# Design review: a minibinder against a bacterial DUF4325 protein

The target is a bacterial DUF4325 domain-containing protein, and the binder is a helical miniprotein of 89 residues.

Target sequence: MTVVLNIAKQFSRSPAGRYRADGPFSGEAFREDLLLPALNQSEAVEVQLDGALGFGSSFLEEAFGGLVREAGLKADALHAKLRISSKLKTYEQRVWRYVDDARPKS

Starting binder: SIVTPEEQKVINEMNYIFFEEGAEAFKEVFIPILKKSAALAFKILEGLWKAIRERLEPGSPAFEKASDQAEEMTVIYNKYVAEQKALNQ

The two are predicted to dock like this:
Amino acid sequence: MTVVLNIAKQFSRSPAGRYRADGPFSGEAFREDLLLPALNQSEAVEVQLDGALGFGSSFLEEAFGGLVREAGLKADALHAKLRISSKLKTYEQRVWRYVDDARPKS
Amino acid sequence: SIVTPEEQKVINEMNYIFFEEGAEAFKEVFIPILKKSAALAFKILEGLWKAIRERLEPGSPAFEKASDQAEEMTVIYNKYVAEQKALNQ
């Protein structure tokens, strides 16, 4: 069963920042409050980026690269389980770059 | 971050000034606003960087830089809102 997460509708139209200290709609907040629960409870997750007023690198890298770095998920498992939907291909490409470049913290 | 209709009107006017009249005209109007309200000033800058981003090629270095600048303005705005909320409690 696929869980669909629409960032604009279910989280924020203006997500920004890396950590919770940067604001309530940061990459850390999205990863911990919505994304990881969905990934842990479902066989497949689709994240829809359209509708938001744009994304910065801090948000995207912490939300998605942090799945590998902070949560210890494997990039190949994420490629099998996670889908990114965006009219702007650059956002999807950047998300996967962050996932693939991230390394587990020791 | 949510803007009031009044804030959106100011953001639209400041975007018009920047793109149609130039950076110097923008600065002349912007400085008094900054002195009066740091939160509104950073909201204006966020809106400006978003408008700049929309005029750039998606995926280009300039587009990503404008996106990151807009993100930084949002983070700074959030800091001022949090500080104001703490002072009011």
């Amino acid at each position: 069963m696929t869980v669909v997460l629409n960032i604009a509708k279910q989280f924020s139209r203006s997500p920004a920042g890396r950590y919770r200290a940067d604001g309530p709609f940061s990459g850390e907040a999205f990863r911990e409050d919505l994304l990881l629960p969905a990934l842990n409870q479902s066989e497949a997750v689709e994240v829809q980026l359209d509708g938001a007023l744009g994304f910065g690198s801090s948000f995207l890298e912490e939300a998605f690269g942090g799945l590998v770095r902070e949560a210890g998920l494997k990039a190949d498992a994420l490629h099998a389980k996670l889908r990114i939907s965006s009219k702007l291909k650059t956002y999807e490409q950047r998300v996967w770059r962050y996932v693939d470049d991230a390394r587990p913290k020791s | 971050s949510i803007v009031t209709p009044e804030e959106q009107k100011v953001i639209n006017e400041m975007n018009y000034i920047f793109f149609e009249e130039g950076a110097e005209a923008f600065k002349e109007v912007f400085i008094p606003i900054l002195k009066k309200s740091a939160a509104l000033a950073f909201k204006i800058l966020e809106g400006l960087w978003k408008a700049i981003r929309e005029r750039l090629e998606p995926g280009s270095p300039a587009f990503e830089k404008a996106s990151d600048q807009a993100e930084e303005m949002t983070v700074i705005y959030n800091k001022y809102v949090a500080e104001q909320k703490a002072l009011n409690q």

The site centers on target loops R13–G17 and L53–G56 and the helix start at S57–F59, which offer backbone groups for hydrogen bonding. Target A21–F25 lies on one flank, and L88, T90, Y91, R94 and R97 form the other. The starting binder engages mainly through helix 4, with help from helix 3 and the loop between them.

All structures and binding effects here are computed, and none has been checked by experiment. Each trial mutates the baseline, the best binder so far, and is compared with it.

## 1. R53W/D68G/N78K

R53W/D68G/N78K comes out behind the starting binder in the prediction. On helix 3, W53 trades a hydrogen bond to the target's L53 backbone for one to F55 and lies against L60, L88, Y91 and R94. On helix 4, G68 loses the hydrogen bonds to target S57, and K78 bonds to target S14 instead of D22. The binder docks differently, and no single mutation can be blamed.

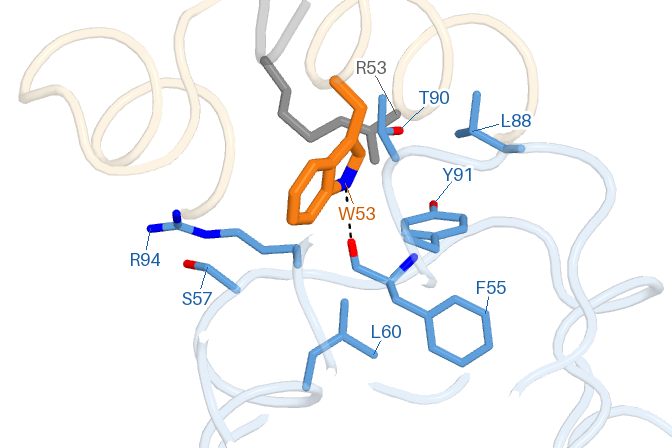
R53W near target F55, L88 and Y91, with the old binder laid onto the new pose, the old side chain gray, the new one orange and target residues blue. The close-ups each come from a single predicted structure, whose polar contacts are dashed; the text follows the consensus of the predictions, so the two can differ.

## 2. D68I

D68I falls far behind in the prediction. The aspartate hydrogen-bonds to both the backbone and side chain of target S57, whereas the variant cannot be placed reliably. An isoleucine side chain forms no hydrogen bonds, so the mutation probably removes a polar anchor.

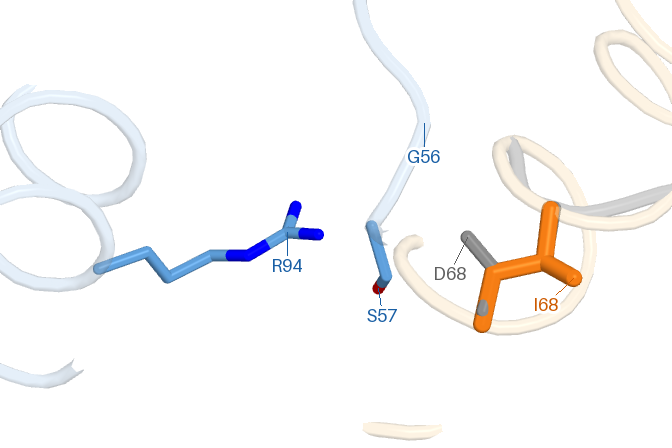
D68I laid onto the earlier pose, beside target G56, S57 and R94.

## 3. N12D/R53Q/E64D

The prediction puts N12D/R53Q/E64D level with the baseline, which stays. Binder position 12, on helix 1, has no lasting target contact in either form. Q53 gives up the bond to target L53 and only grazes Y91, while D64 keeps the salt bridge to target R94. Gains elsewhere, including a salt bridge from binder D68 to that arginine, may offset the losses.

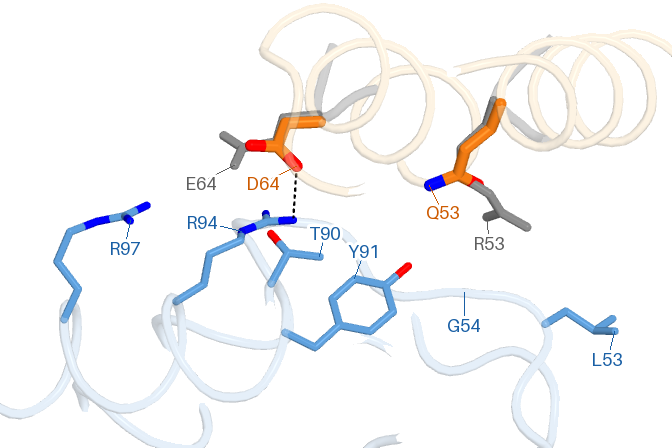
E64D and R53Q with target L53, Y91, R94 and R97.

## 4. V75M

V75M comes out far behind in the prediction. The valine on helix 4 rests against target D22, and methionine extends that contact to A16 and G17. The contacts do not explain the drop, but touching more of the target is evidently no guarantee of improvement.

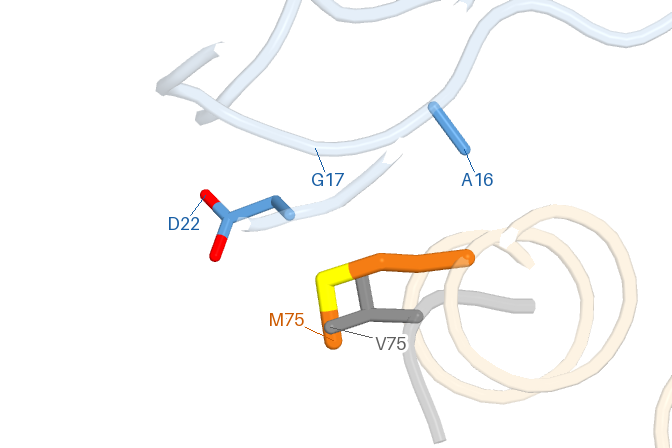
V75M beside target A16, G17 and D22.

## 5. E71M/T74V/V75S

E71M/T74V/V75S moves far ahead in the prediction and becomes the baseline. M71 loses the glutamate's hydrogen bonds to the backbone of target G17, S58 and F59, and sits against A16, F55 and G56. V74 reaches target S14 as well as A16, and S75 hydrogen-bonds to the target's D22 backbone, a bond that binder N78 gives up.

The pose shifts too, engaging more of helix 3: binder F42 meets target R13 and L53, and binder E46 forms a salt bridge with R13. A small polar residue at 75 may let the helices settle better, but this trial cannot divide the credit.

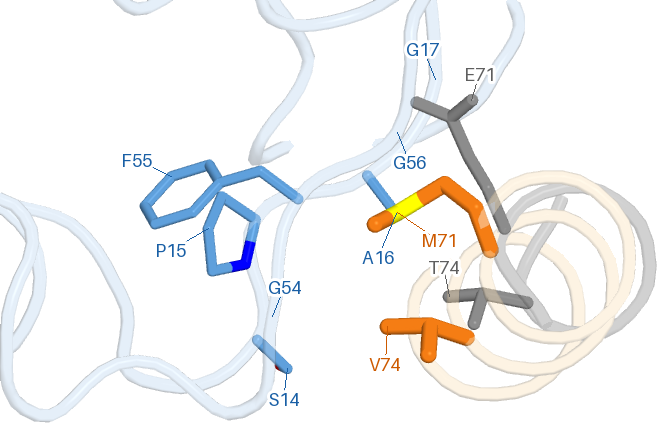
E71M and T74V with target S14, A16, F55 and G56.

## 6. F42Y/D68S/N78F

With F42Y/D68S/N78F, the design drops far behind in the prediction. In the baseline, F42 contacts target R13 and L53, D68 bonds to target S57, and N78 now bonds to target S14. The variant has no dependable docking. Losing D68 is a plausible cause given trial 2, though the other mutations may contribute.

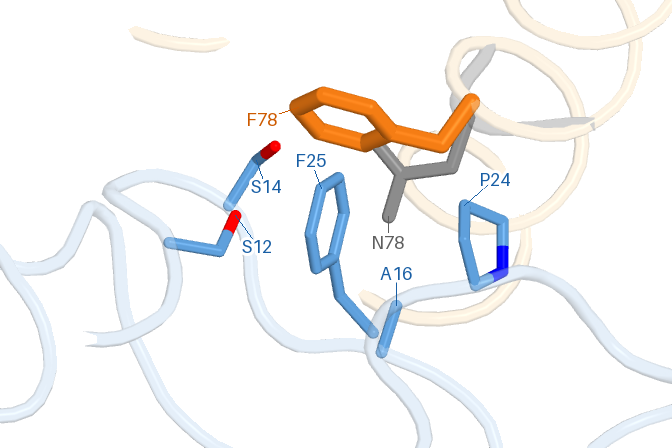
N78F laid onto the earlier pose, near target S14, P24 and F25.

## 7. D68N

D68N comes out even in the prediction and is not carried forward. Asparagine preserves the hydrogen bonds to target S57, and binder K79 gains contact with target G23. Set beside D68I, this suggests that position 68 depends on a polar group of the right shape more than on negative charge.

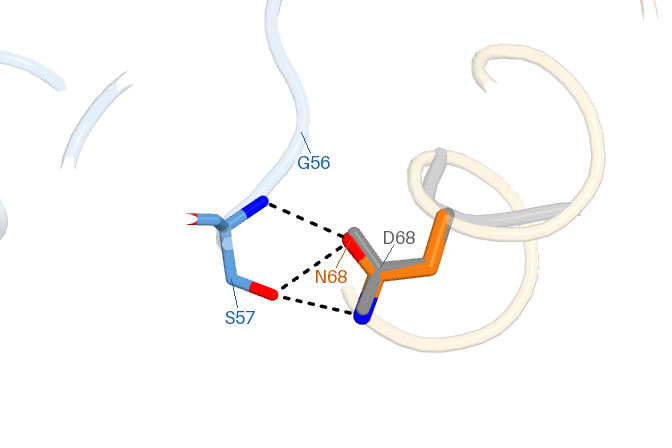
D68N beside target G56 and S57.

## 8. E64Q/S67F/A82Y

The prediction places E64Q/S67F/A82Y far behind. Along helix 4 of the baseline, E64 pairs with target R94, S67 brushes target F55, and A82 rests on target P24. The variant's placement is too uncertain to read contacts from. Aromatic rings replacing small side chains may crowd the interface, although neither is tested alone.

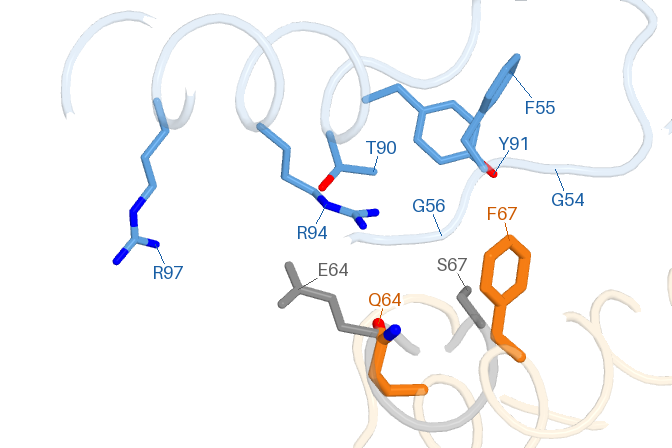
S67F and E64Q with target F55, Y91, R94 and R97.

## 9. M71E

M71E comes out ahead in the prediction and becomes the baseline, with V74 and S75 retained. The restored glutamate gives up methionine's contact with target F55 and again hydrogen-bonds to the backbone of G17, S58 and F59. A carboxylate suits the free backbone NH groups at a helix start, which likely explains the gain. Binder F63 also takes over from R53 against target L88, and binder E64 adds a salt bridge to target R97.

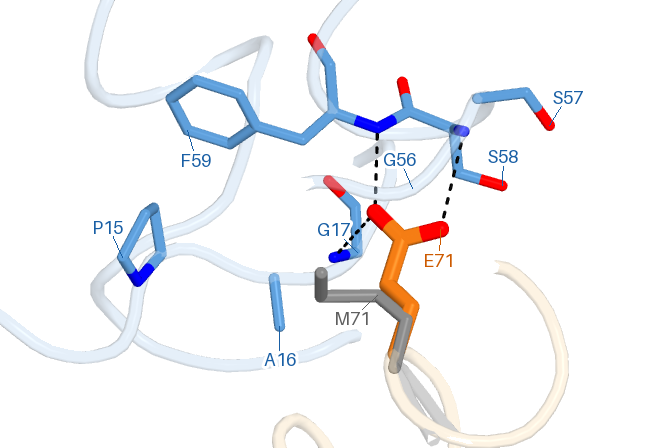
M71E with target G17, S57, S58 and F59.

## 10. W49Y/F63M/N78L

W49Y/F63M/N78L lands behind in the prediction. On helix 3, Y49 keeps the tryptophan's contact with target L53 and G54 but misses F55. M63 touches target T90 as well as L88, and L78 exchanges hydrogen bonds to target S14 for contact with F25. Binder S75 and K79 also lose their bonds to the backbone of target D22 and A21. The thinner polar network may be the cost, though no mutation is isolated.

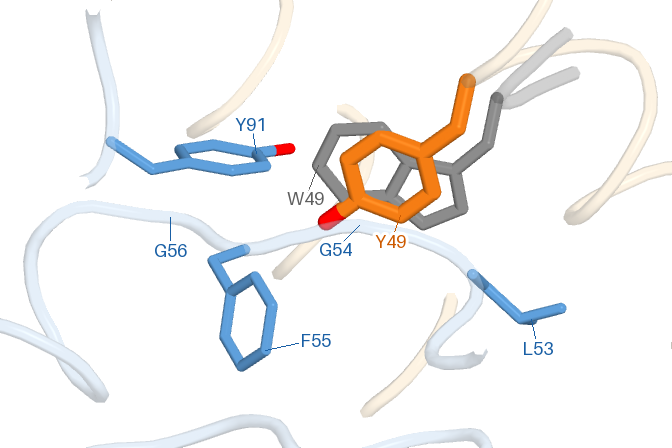
W49Y beside target L53, G54 and F55.

## 11. W49F/E64D/V74T

For W49F/E64D/V74T the prediction is about a tie, so the baseline stands. F49 loses contact with target F55, D64 keeps a salt bridge to target R94 but not R97, and T74 covers target S14 and A16 as valine does. These positions appear to accept conservative changes, which hints that V74 is not the main source of the gain in trial 5.

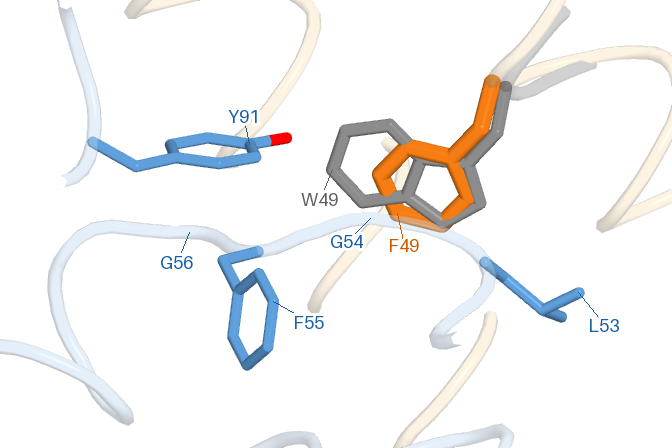
W49F beside target L53, G54 and F55.

## 12. W49F/E71Q/S75I

W49F/E71Q/S75I finishes level in the prediction and is not kept. F49 again misses target F55. Q71 finds different backbone partners, target P15 and G54, while I75 replaces the hydrogen bond to target D22 with packing against A16, G17 and D22. Binder L45 and V74 gain contact with target L53, perhaps compensating. In this combination at least, serine at 75 is dispensable.

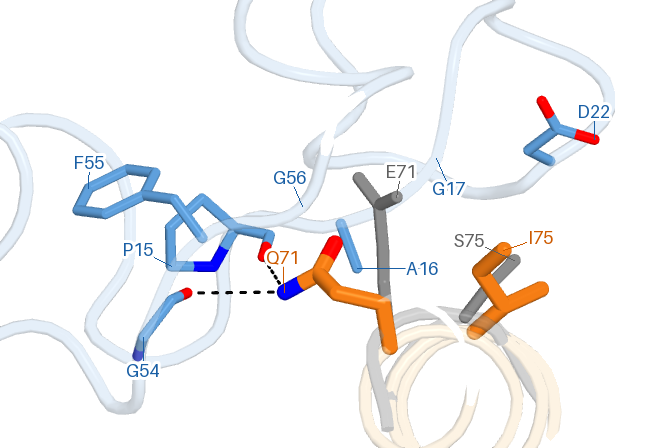
E71Q and S75I with target P15, A16, D22 and G54.

## 13. F63V/D68E/E71L

F63V/D68E/E71L trails far behind in the prediction. V63 no longer reaches target L88, E68 loses the bonds to target S57 despite keeping its charge, and L71 touches only target A16. Binder W49, P58 and E64 lose packing as well. Removing the hydrogen bonds at both 68 and 71 is a likely cause, consistent with trials 2 and 9.

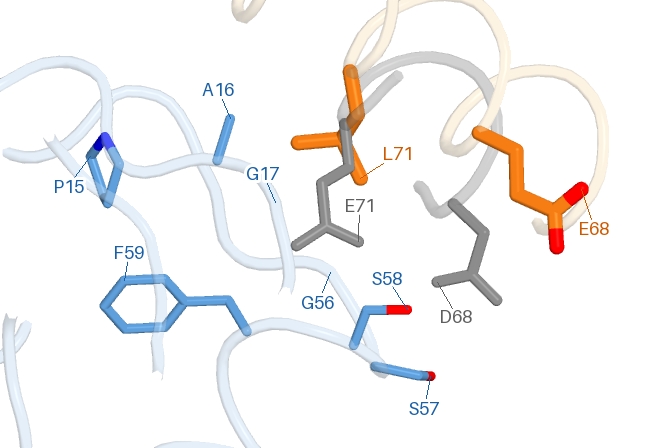
E71L and D68E with target A16, S57, S58 and F59.

## 14. E46Y

E46Y alone sends the design far behind in the prediction. The glutamate on helix 3 forms a salt bridge with target R13 and lies against L53; with tyrosine, no reliable binding mode emerges. The lost charge pair, the bulk of the ring, or both could be responsible.

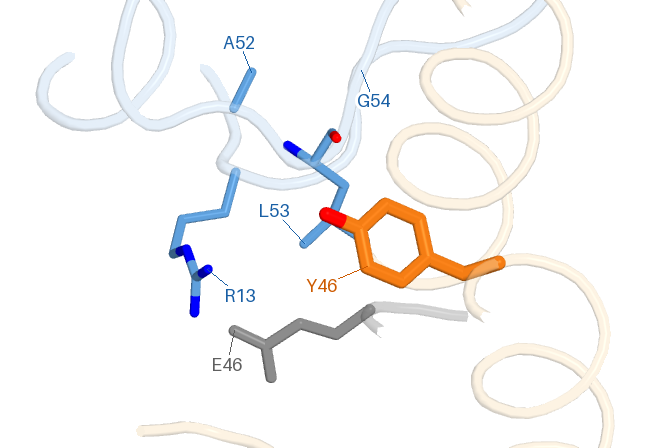
E46Y laid onto the earlier pose, near target R13 and L53.

## 15. E64P

The prediction leaves E64P on a par with the baseline, which is retained. Proline drops the salt bridges to target R94 and R97 and only skims R94, while the backbone of binder P58 gains a hydrogen bond to target T90. The bridges may contribute little, or the new bond may replace them. Position 64 lies early in helix 4, where proline is generally easier to accommodate.

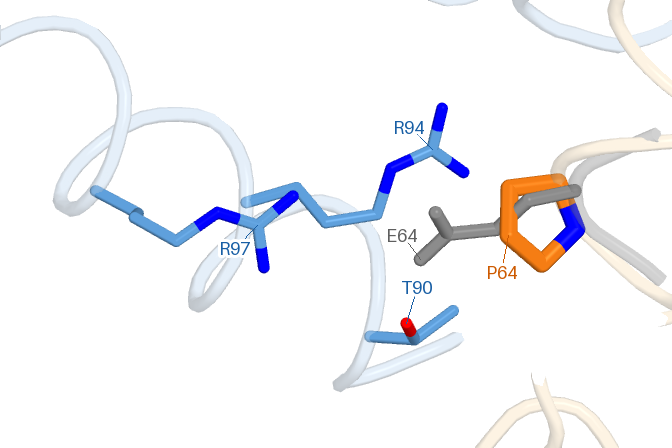
E64P with target T90, R94 and R97.

## 16. W49F/E64P/V74I

W49F/E64P/V74I comes out neither ahead nor behind in the prediction and is not adopted. F49 and P64 shed the same contacts as before. The larger I74 keeps target S14 and A16 and adds L53, with no net benefit in this combination.

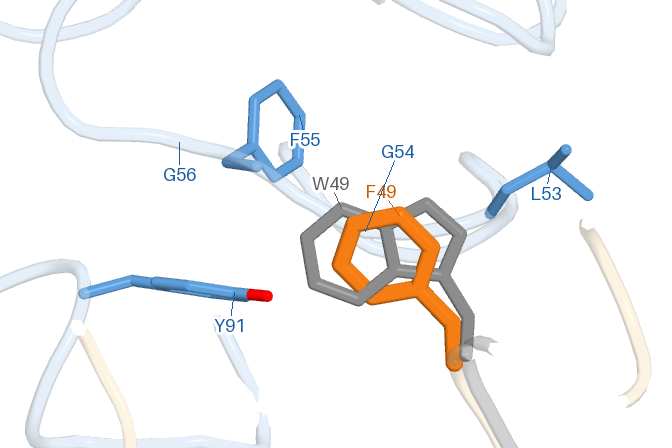
W49F with target L53, G54, F55 and Y91.

## The best design

The best design is the one from trial 9, which is far ahead of the start in the prediction and has a confidently modeled interface. Because position 71 returns to glutamate, its net change is just T74V/V75S.

Final binder: SIVTPEEQKVINEMNYIFFEEGAEAFKEVFIPILKKSAALAFKILEGLWKAIRERLEPGSPAFEKASDQAEEMVSIYNKYVAEQKALNQ

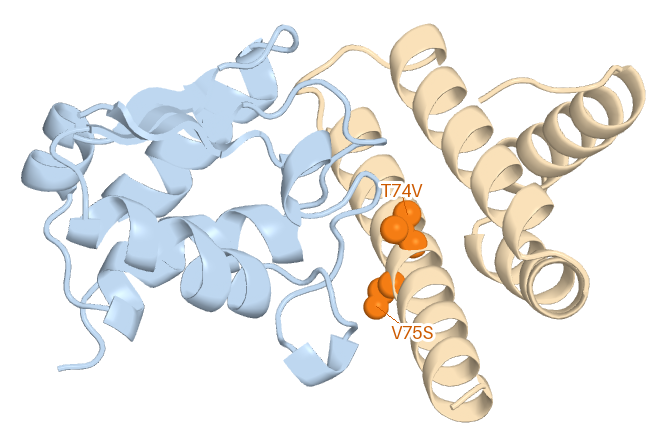
The whole final complex, with the target pale blue, the binder pale orange and the side chains that differ from the start as orange spheres.

## What this target wants from a binder

The predictions favor polar side chains on helix 4 that meet the target's backbone. Binder position 68 does best with aspartate or asparagine against target S57. At 71, glutamate bonding to target G17, S58 and F59 is preferred over methionine, and glutamine is tolerated in one combination. The V74/S75 pair is favored beside target S14, A16 and D22, and N78 may add support through target S14. On helix 3, glutamate at 46 is strongly favored over tyrosine opposite target R13, while aromatic residues at 42 and 49 cover target L53.

There is more freedom at binder position 64, whose salt bridges appear optional. Phenylalanine at 49 and threonine or isoleucine at 74 also hold level in the combinations tried.

The clearest mutations to avoid are D68I, E46Y and, in the starting background, V75M. Aromatic residues at 67, 78 and 82 are suspect, though only from combined changes. Overall, the predictions favor keeping the hydrogen bonds around the target's S57 helix start over adding hydrophobic bulk.